Changes to an antibody Fv against a Streptomyces pterin-4-alpha-carbinolamine dehydratase

The target is a putative pterin-4-alpha-carbinolamine dehydratase from Streptomyces: MLSEIEIEAYLEAIPGWERIGDSITRVYGLRPHGYVPLVVHIVDVEQRVGHHADIDLRRDHVRFTITTHAAGGKLTIADFDLARRIERVAALHETKQW

The starting Fv, with heavy and light chains each numbered sequentially, is: VH: EVQLVESGGGLVQPGGSLRLSCEASEITSKRVLANWVRQAPGKGLEWVSIIFKKGFTYYADSVKGRFTISRDNSKNTMYLQMNSLRAEDTAVYYCARNKFLRPLFFWGQGTLVTVSS VL: QSVLTQPPSVSAAPGQKVTISCSGSSSNFRLDLISWYQQLPGTAPKLLIYDNDNRASGIPDRFSGSKSGTSATLGITGLQTGDEADYYCGTDDFSRLSFVFGGGTKLTVL

The predicted pose of the binder on its target:
Amino acid sequence: MLSEIEIEAYLEAIPGWERIGDSITRVYGLRPHGYVPLVVHIVDVEQRVGHHADIDLRRDHVRFTITTHAAGGKLTIADFDLARRIERVAALHETKQW
Amino acid sequence: EVQLVESGGGLVQPGGSLRLSCEASEITSKRVLANWVRQAPGKGLEWVSIIFKKGFTYYADSVKGRFTISRDNSKNTMYLQMNSLRAEDTAVYYCARNKFLRPLFFWGQGTLVTVSS
Amino acid sequence: QSVLTQPPSVSAAPGQKVTISCSGSSSNFRLDLISWYQQLPGTAPKLLIYDNDNRASGIPDRFSGSKSGTSATLGITGLQTGDEADYYCGTDDFSRLSFVFGGGTKLTVL
Repeated sequence: MLSEIEIEAYLEAIPGWERIGDSITRVYGLRPHGYVPLVVHIVDVEQRVGHHADIDLRRDHVRFTITTHAAGGKLTIADFDLARRIERVAALHETKQW
Repeated sequence: EVQLVESGGGLVQPGGSLRLSCEASEITSKRVLANWVRQAPGKGLEWVSIIFKKGFTYYADSVKGRFTISRDNSKNTMYLQMNSLRAEDTAVYYCARNKFLRPLFFWGQGTLVTVSS
Repeated sequence: QSVLTQPPSVSAAPGQKVTISCSGSSSNFRLDLISWYQQLPGTAPKLLIYDNDNRASGIPDRFSGSKSGTSATLGITGLQTGDEADYYCGTDDFSRLSFVFGGGTKLTVL
């Protein structure tokens, strides 16, 4: 389990992500239907790393929320590792500031 | 474009102390994780330390407890305080900064620290 | 702790292709994002490749990166005498919020 200090340090390594309780979350603005190529790419990454985000798809944005369910819904290094990979994938796609 | 300039290197005896400085040419503190990397003569690169935007610091095991990284954002300058110096600390010390998604993208020219009696 | 292993040296003639390997000791190496750095004699390192296979800005396309589950590879085609340098792989050690370099590979162009 990560300490509060460790969580803050990991969050600084993934700017744009926010902590909400025992989860981290990130929103990307997109044109209508623009989430399809992004989400397909991220699902492929998730399968390779063996960790998954909750993905909320809306007309003009997508929200990713990550926690480790196997750890009782607490934050682990795997959550932050997936988040940094999502950031790298999103940098390859056309996103808007939300 | 960021330019990094290290200073403060020199000759010091074992057990001595030295403070290195790294001055950046632009204000980039919002987005940049600042690092020290060293290279002993004829040897490979060794990562030494990082300071985060919020001031969290991390160190290689070889220097932990002896070296302290710090920053003065008003001067756009990073420091490495080196105490209890040993012969194996002899190296060229580089400051290096990340660019978004590109680790250790910006490098200074290095400053030589020689620890010898 | 992550350890990245590189051959100490490689050589090839001008115009040939050379590859430099980087293998990891960490159980999580398959998930690592590998960078490659060139250090010309007497100079600071320069980033060539990041995220396993992306060239940094201004790097010619004769430099390439790839990665399998246990090894990363820097490829250099059309070898030039000016490519004679030390080459380092490196990766974030995300669990320690630190960075790790390989031991370096000296490329000699004969």

All complexes here are computer models, and every binding outcome is a prediction drawn from them rather than a measurement.

The first mutant is light Phe94Gly, in CDR-L3. The phenylalanine lies against target Tyr10, Ala13, Phe80, Asp81 and Arg84, and its backbone hydrogen-bonds to Tyr10. The change is predicted to weaken binding. No reliable complex emerges, probably because glycine leaves this partly aromatic patch uncovered and loosens the loop.

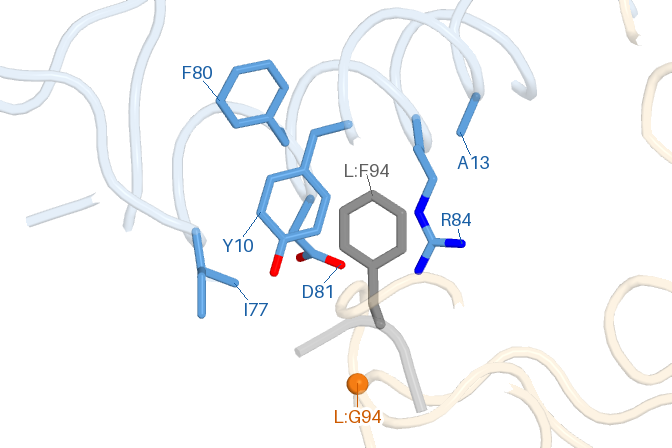
Light Phe94Gly beside target Tyr10, Ala13, Ile77, Phe80, Asp81 and Arg84, with the old side chain gray, the new one orange and target residues blue. Only one of the repeated predictions is pictured each time, with dashes for its possible hydrogen bonds; only those that persist from model to model count as bonds in the text.

Light Leu31Phe alters a CDR-L1 residue that touches target Val49 and makes a backbone hydrogen bond to Arg85. Predicted binding is essentially unchanged. The ring keeps these contacts and reaches target Arg48, while light Phe94 loses target Ala13. There seems to be room here, but little reward for filling it.

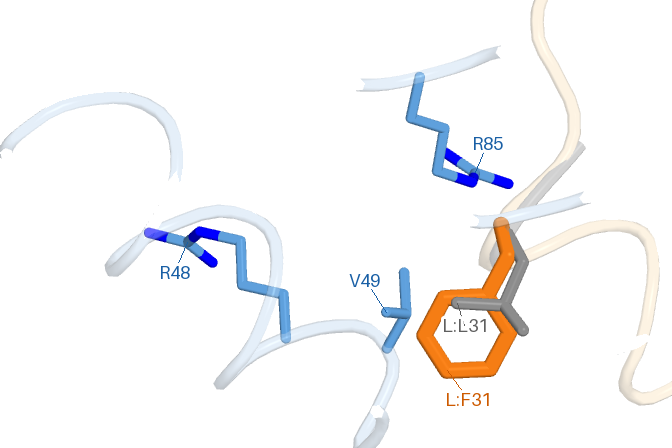
Light Leu31Phe with target Arg48, Val49 and Arg85.

In light Leu97Ile, the original CDR-L3 leucine rests on target Ala9 and Tyr10. This mutant is a poorer predicted binder, and the model cannot place it with confidence. The two side chains are equally large, so isoleucine's branch near the backbone may be what disturbs the fit.

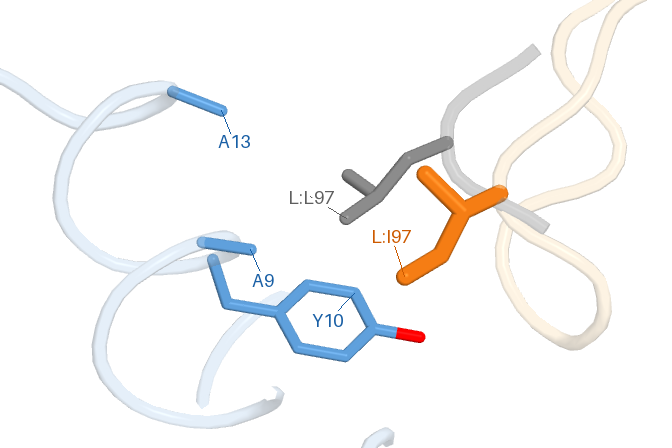
Light Leu97Ile with target Ala9, Tyr10 and Ala13.

Heavy Leu33Asn replaces a CDR-H1 leucine that only grazes target Glu12. It is predicted to be tolerated. Asparagine makes similarly faint contact, which suggests that little depends on this side chain. Contacts around target Arg48 and Arg88 rearrange without net effect, and the starting Fv remains the working design.

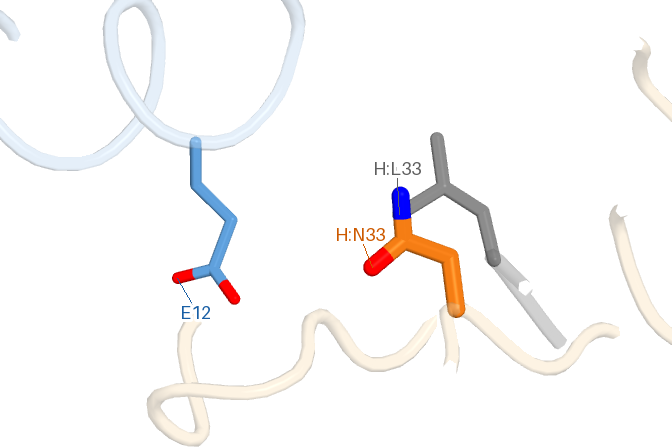
Heavy Leu33Asn with target Glu12.

Next is heavy Tyr58Lys, in CDR-H2, where the tyrosine leans on target Ala9. The change is predicted to strengthen binding greatly, and this mutant becomes the working design. The contacts do not explain the gain: lysine has no lasting partner, heavy Lys53 and Lys54 lose their packing against target Glu12, and heavy Phe56 loses target Glu8. A positive charge may suit this glutamate-rich helix, or removing the ring may let the loop settle.

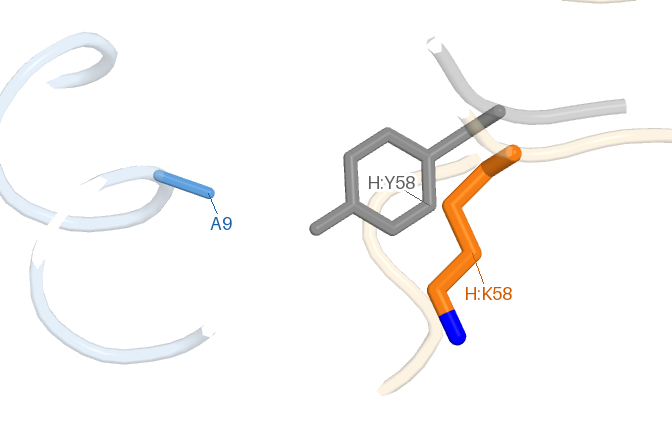
Heavy Tyr58Lys with target Ala9.

Heavy Phe52Ile + Phe56Thr replaces two CDR-H2 rings, the first lying on target Ala9 and Glu12, the second on Ile5 and Ala9. Predicted binding is reduced. The Fv docks differently, with heavy Ile52 just brushing target Ala91 and heavy Thr56 finding no stable partner. The loop appears to lose its seat on the helix, though this mutant cannot apportion the blame.

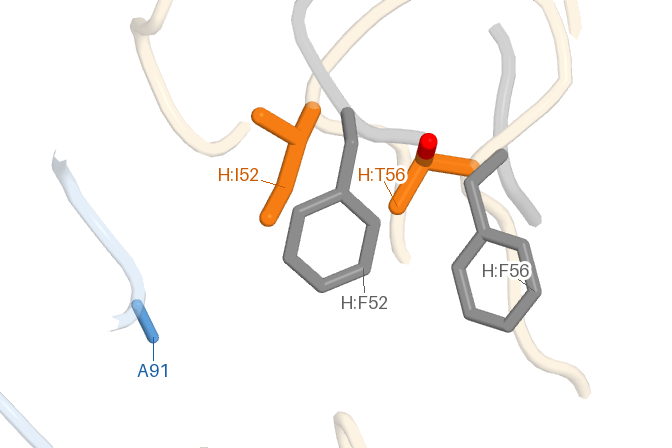
Heavy Phe52Ile + Phe56Thr near target Ala91, with the old binder superposed on the new pose.

Light Leu31Arg returns to the leucine beside target Val49 and Arg85. The change is predicted to be harmless, but brings no gain. Arginine hydrogen-bonds to the Val49 backbone, and its own backbone still bonds to Arg85. That last bond is common to leucine, phenylalanine and arginine, so the main chain probably matters most here.

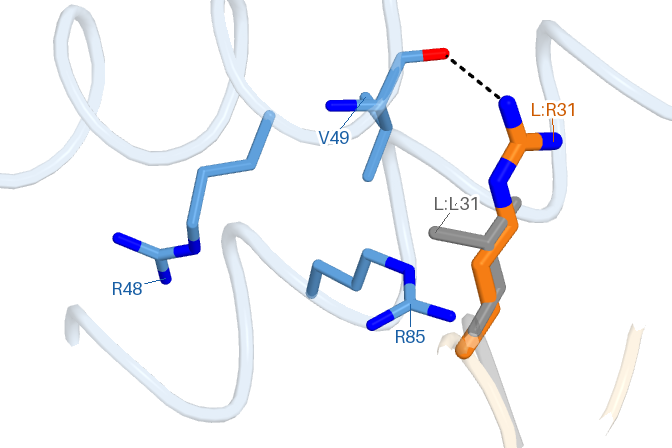
Light Leu31Arg with target Arg48, Val49 and Arg85.

Heavy Lys54Pro changes a CDR-H2 residue whose backbone hydrogen-bonds to target Glu12. It is predicted to be severely damaging. Proline makes no persistent contact, heavy Phe52 and the heavy Lys53 backbone also let go of Glu12, and heavy Leu101 loses target Glu87. Proline has no amide hydrogen and restricts the backbone, so it probably dismantles the turn that holds the glutamate.

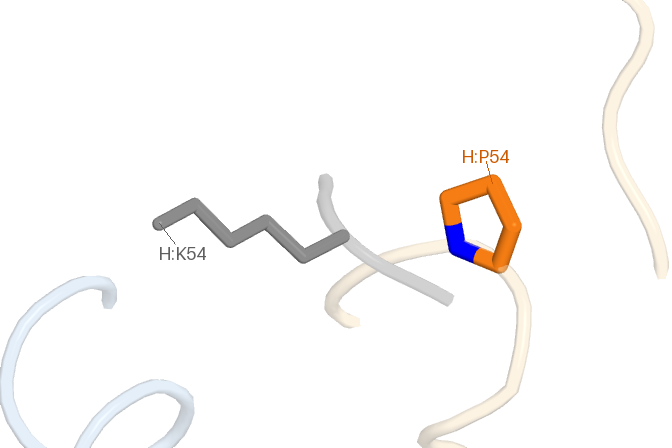
Heavy Lys54Pro, with the old binder superposed on the new pose and no target residue near enough to draw.

Heavy Phe52Ile now comes alone, replacing the ring over target Ala9 and Glu12. The result is a far poorer predicted binder, for which no trustworthy docking is found. Hydrophobicity alone seems insufficient here, and a flat ring probably covers the helix in a way that isoleucine cannot.

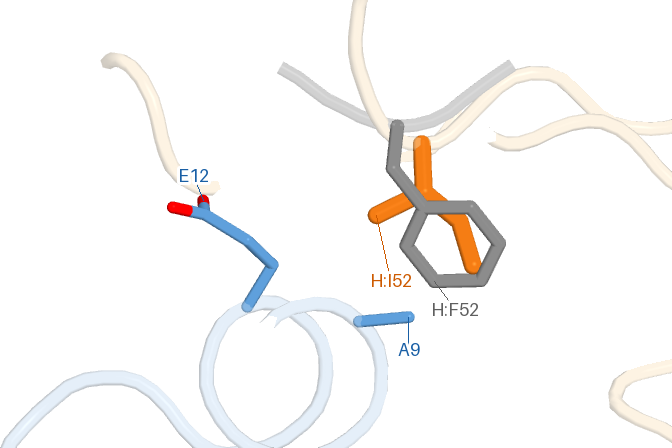
Heavy Phe52Ile with target Ala9 and Glu12.

Heavy Phe56Leu + Leu101Gln involves both ends of the site. Phe56 contacts target Ile5 and Ala9, while Leu101, in CDR-H3, lies against target Glu87 and Arg88 and makes a backbone hydrogen bond to Arg88. The pair is predicted to be advantageous and is carried into the working design. Heavy Leu56 keeps Ile5 and Ala9 and adds target Glu6, whereas heavy Gln101 only skims target Ala91. Heavy Lys53 settles back against target Glu12, and heavy Lys54 meets Glu8. A closer CDR-H2 fit is plausible, but neither change can be credited separately.

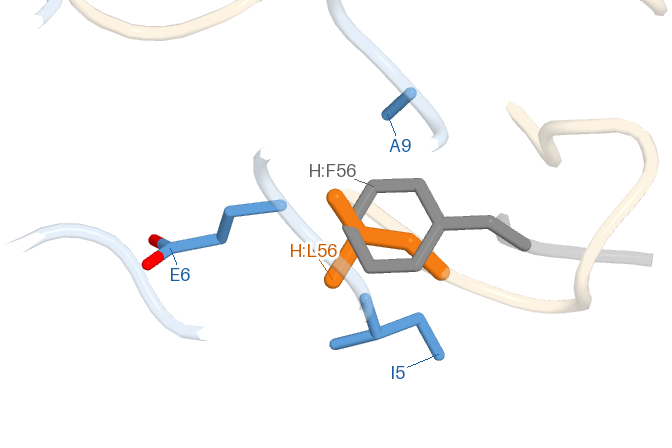
Heavy Phe56Leu with target Ile5, Glu6 and Ala9.

Light Leu97Ile is tried again in this background, where the leucine contacts target Tyr10. Predicted binding is sharply reduced, and the placement of the Fv is again uncertain. A loss in both backgrounds supports the idea that leucine's particular shape matters.

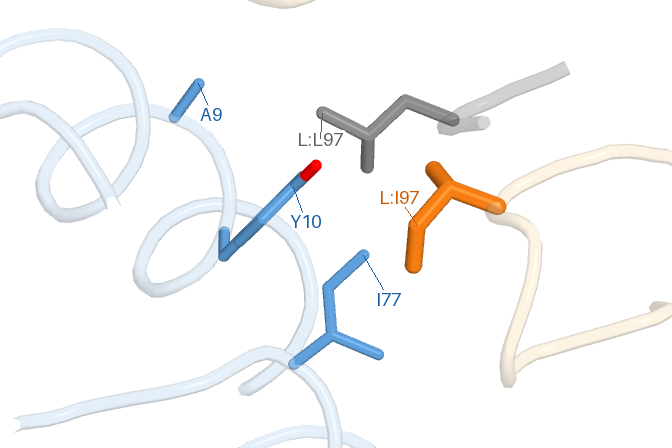
Light Leu97Ile with target Ala9, Tyr10 and Ile77.

Light Leu33Tyr changes a CDR-L1 residue that sits against target Arg88. It is predicted to be helpful, and tyrosine joins the working design. The new side chain spans target Arg84, Arg85 and Arg88. Aromatic rings pair well with arginines, through both stacking and cation–π attraction, which likely explains the advantage over leucine.

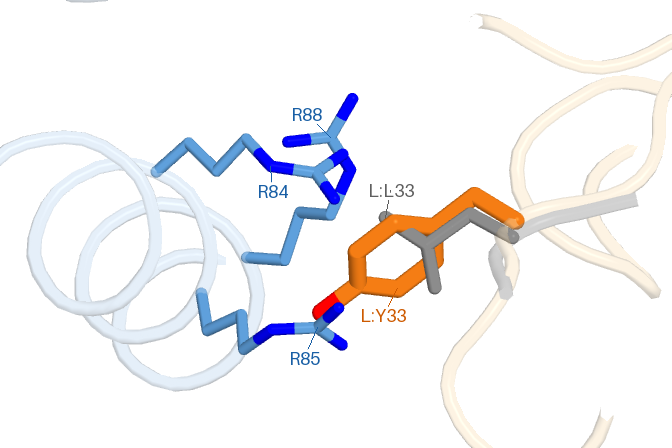
Light Leu33Tyr with target Arg84, Arg85 and Arg88.

Heavy Gly55Arg adds a side chain to the CDR-H2 turn, where glycine makes marginal contact with target Ile5. The change is predicted to be harmful. Arginine finds no regular partner and heavy Lys53 loses its packing against target Glu12, although light Ser95 gains target Ile77. The turn may need glycine's backbone freedom, and extra positive charge near this acidic helix is evidently no sure route to predicted improvement.

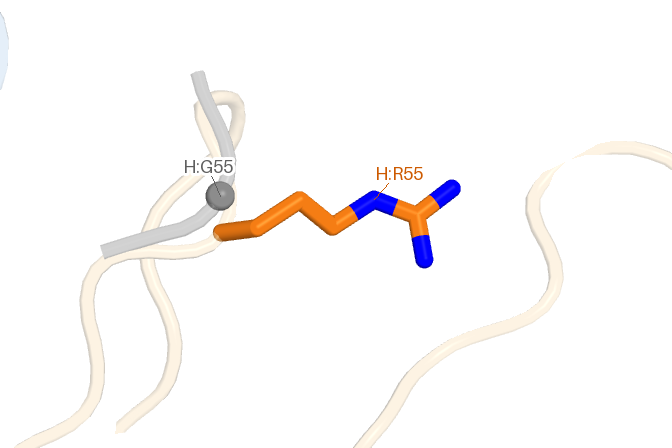
Heavy Gly55Arg, with no target residue near enough to draw.

Heavy Phe100Leu replaces a CDR-H3 ring resting on target Pro15, in a loop. Predicted binding stays about the same, and the working design keeps phenylalanine. Leucine scarcely reaches the proline, so this contact seems to contribute little.

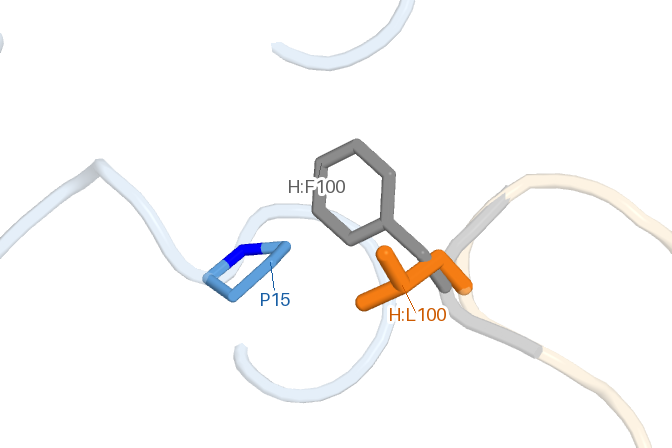
Heavy Phe100Leu with target Pro15.

Light Tyr33Asp puts an acid in place of the ring across target Arg84, Arg85 and Arg88. It is predicted to weaken binding considerably. Aspartate does form a salt bridge with Arg88, but it loses the other arginines, light Asp51 gives up its own bridge to Arg88, and heavy Gln101 loses contact with that residue too. Light Arg30 also comes near the like charge of target Arg48. The new bridge apparently just displaces an existing one, at the cost of the ring's broad coverage.

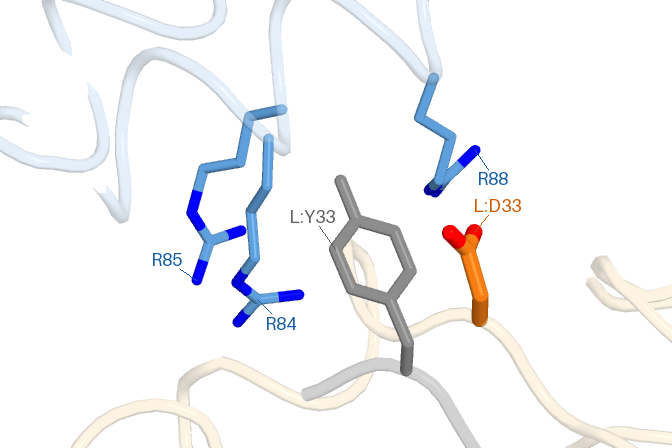
Light Tyr33Asp with target Arg84, Arg85 and Arg88.

The best design overall carries heavy Tyr58Lys + Phe56Leu + Leu101Gln and light Leu33Tyr. It is a far better predicted binder than the starting Fv, with a confidently modeled interface. Its sequence is: VH: EVQLVESGGGLVQPGGSLRLSCEASEITSKRVLANWVRQAPGKGLEWVSIIFKKGLTKYADSVKGRFTISRDNSKNTMYLQMNSLRAEDTAVYYCARNKFQRPLFFWGQGTLVTVSS VL: QSVLTQPPSVSAAPGQKVTISCSGSSSNFRLDYISWYQQLPGTAPKLLIYDNDNRASGIPDRFSGSKSGTSATLGITGLQTGDEADYYCGTDDFSRLSFVFGGGTKLTVL

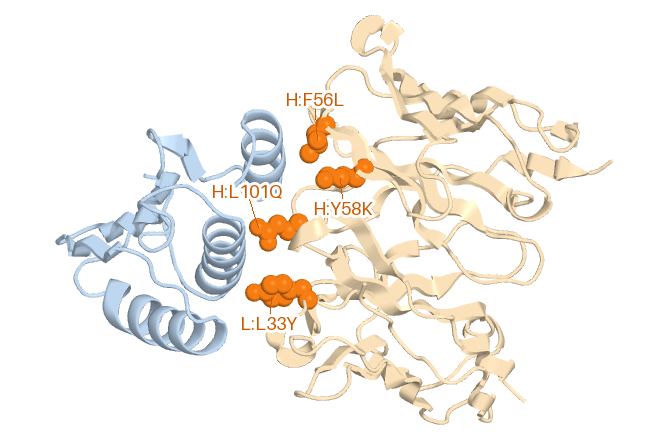
The whole final complex, with the target pale blue, the binder pale orange and the side chains that differ from the start as orange spheres.

The predictions favor a binder that covers both the target helix from Ile5 to Ala13 and the helix bearing Arg84, Arg85 and Arg88. Along the first, they favor an aromatic ring at heavy 52 and a turn whose backbone at heavy 53 and 54 can hydrogen-bond to target Glu12, with glycine at heavy 55. Lysine is much preferred to tyrosine at heavy 58, for reasons that remain unclear, and leucine at heavy 56 and glutamine at heavy 101 are supported only as a pair.

In the middle of the site, the models favor phenylalanine at light 94, against target Tyr10 and Phe80, and leucine at light 97. The target's arginines are best met by tyrosine at light 33, with the light Asp51 salt bridge to Arg88 left intact. Light 31, heavy 33 and heavy 100 are forgiving of the changes tried. The predictions argue against removing the ring at light 94, isoleucine at heavy 52 or light 97, proline or arginine in place of heavy Lys54 or Gly55 respectively, and trading the ring at light 33 for an acid simply because the facing surface is basic.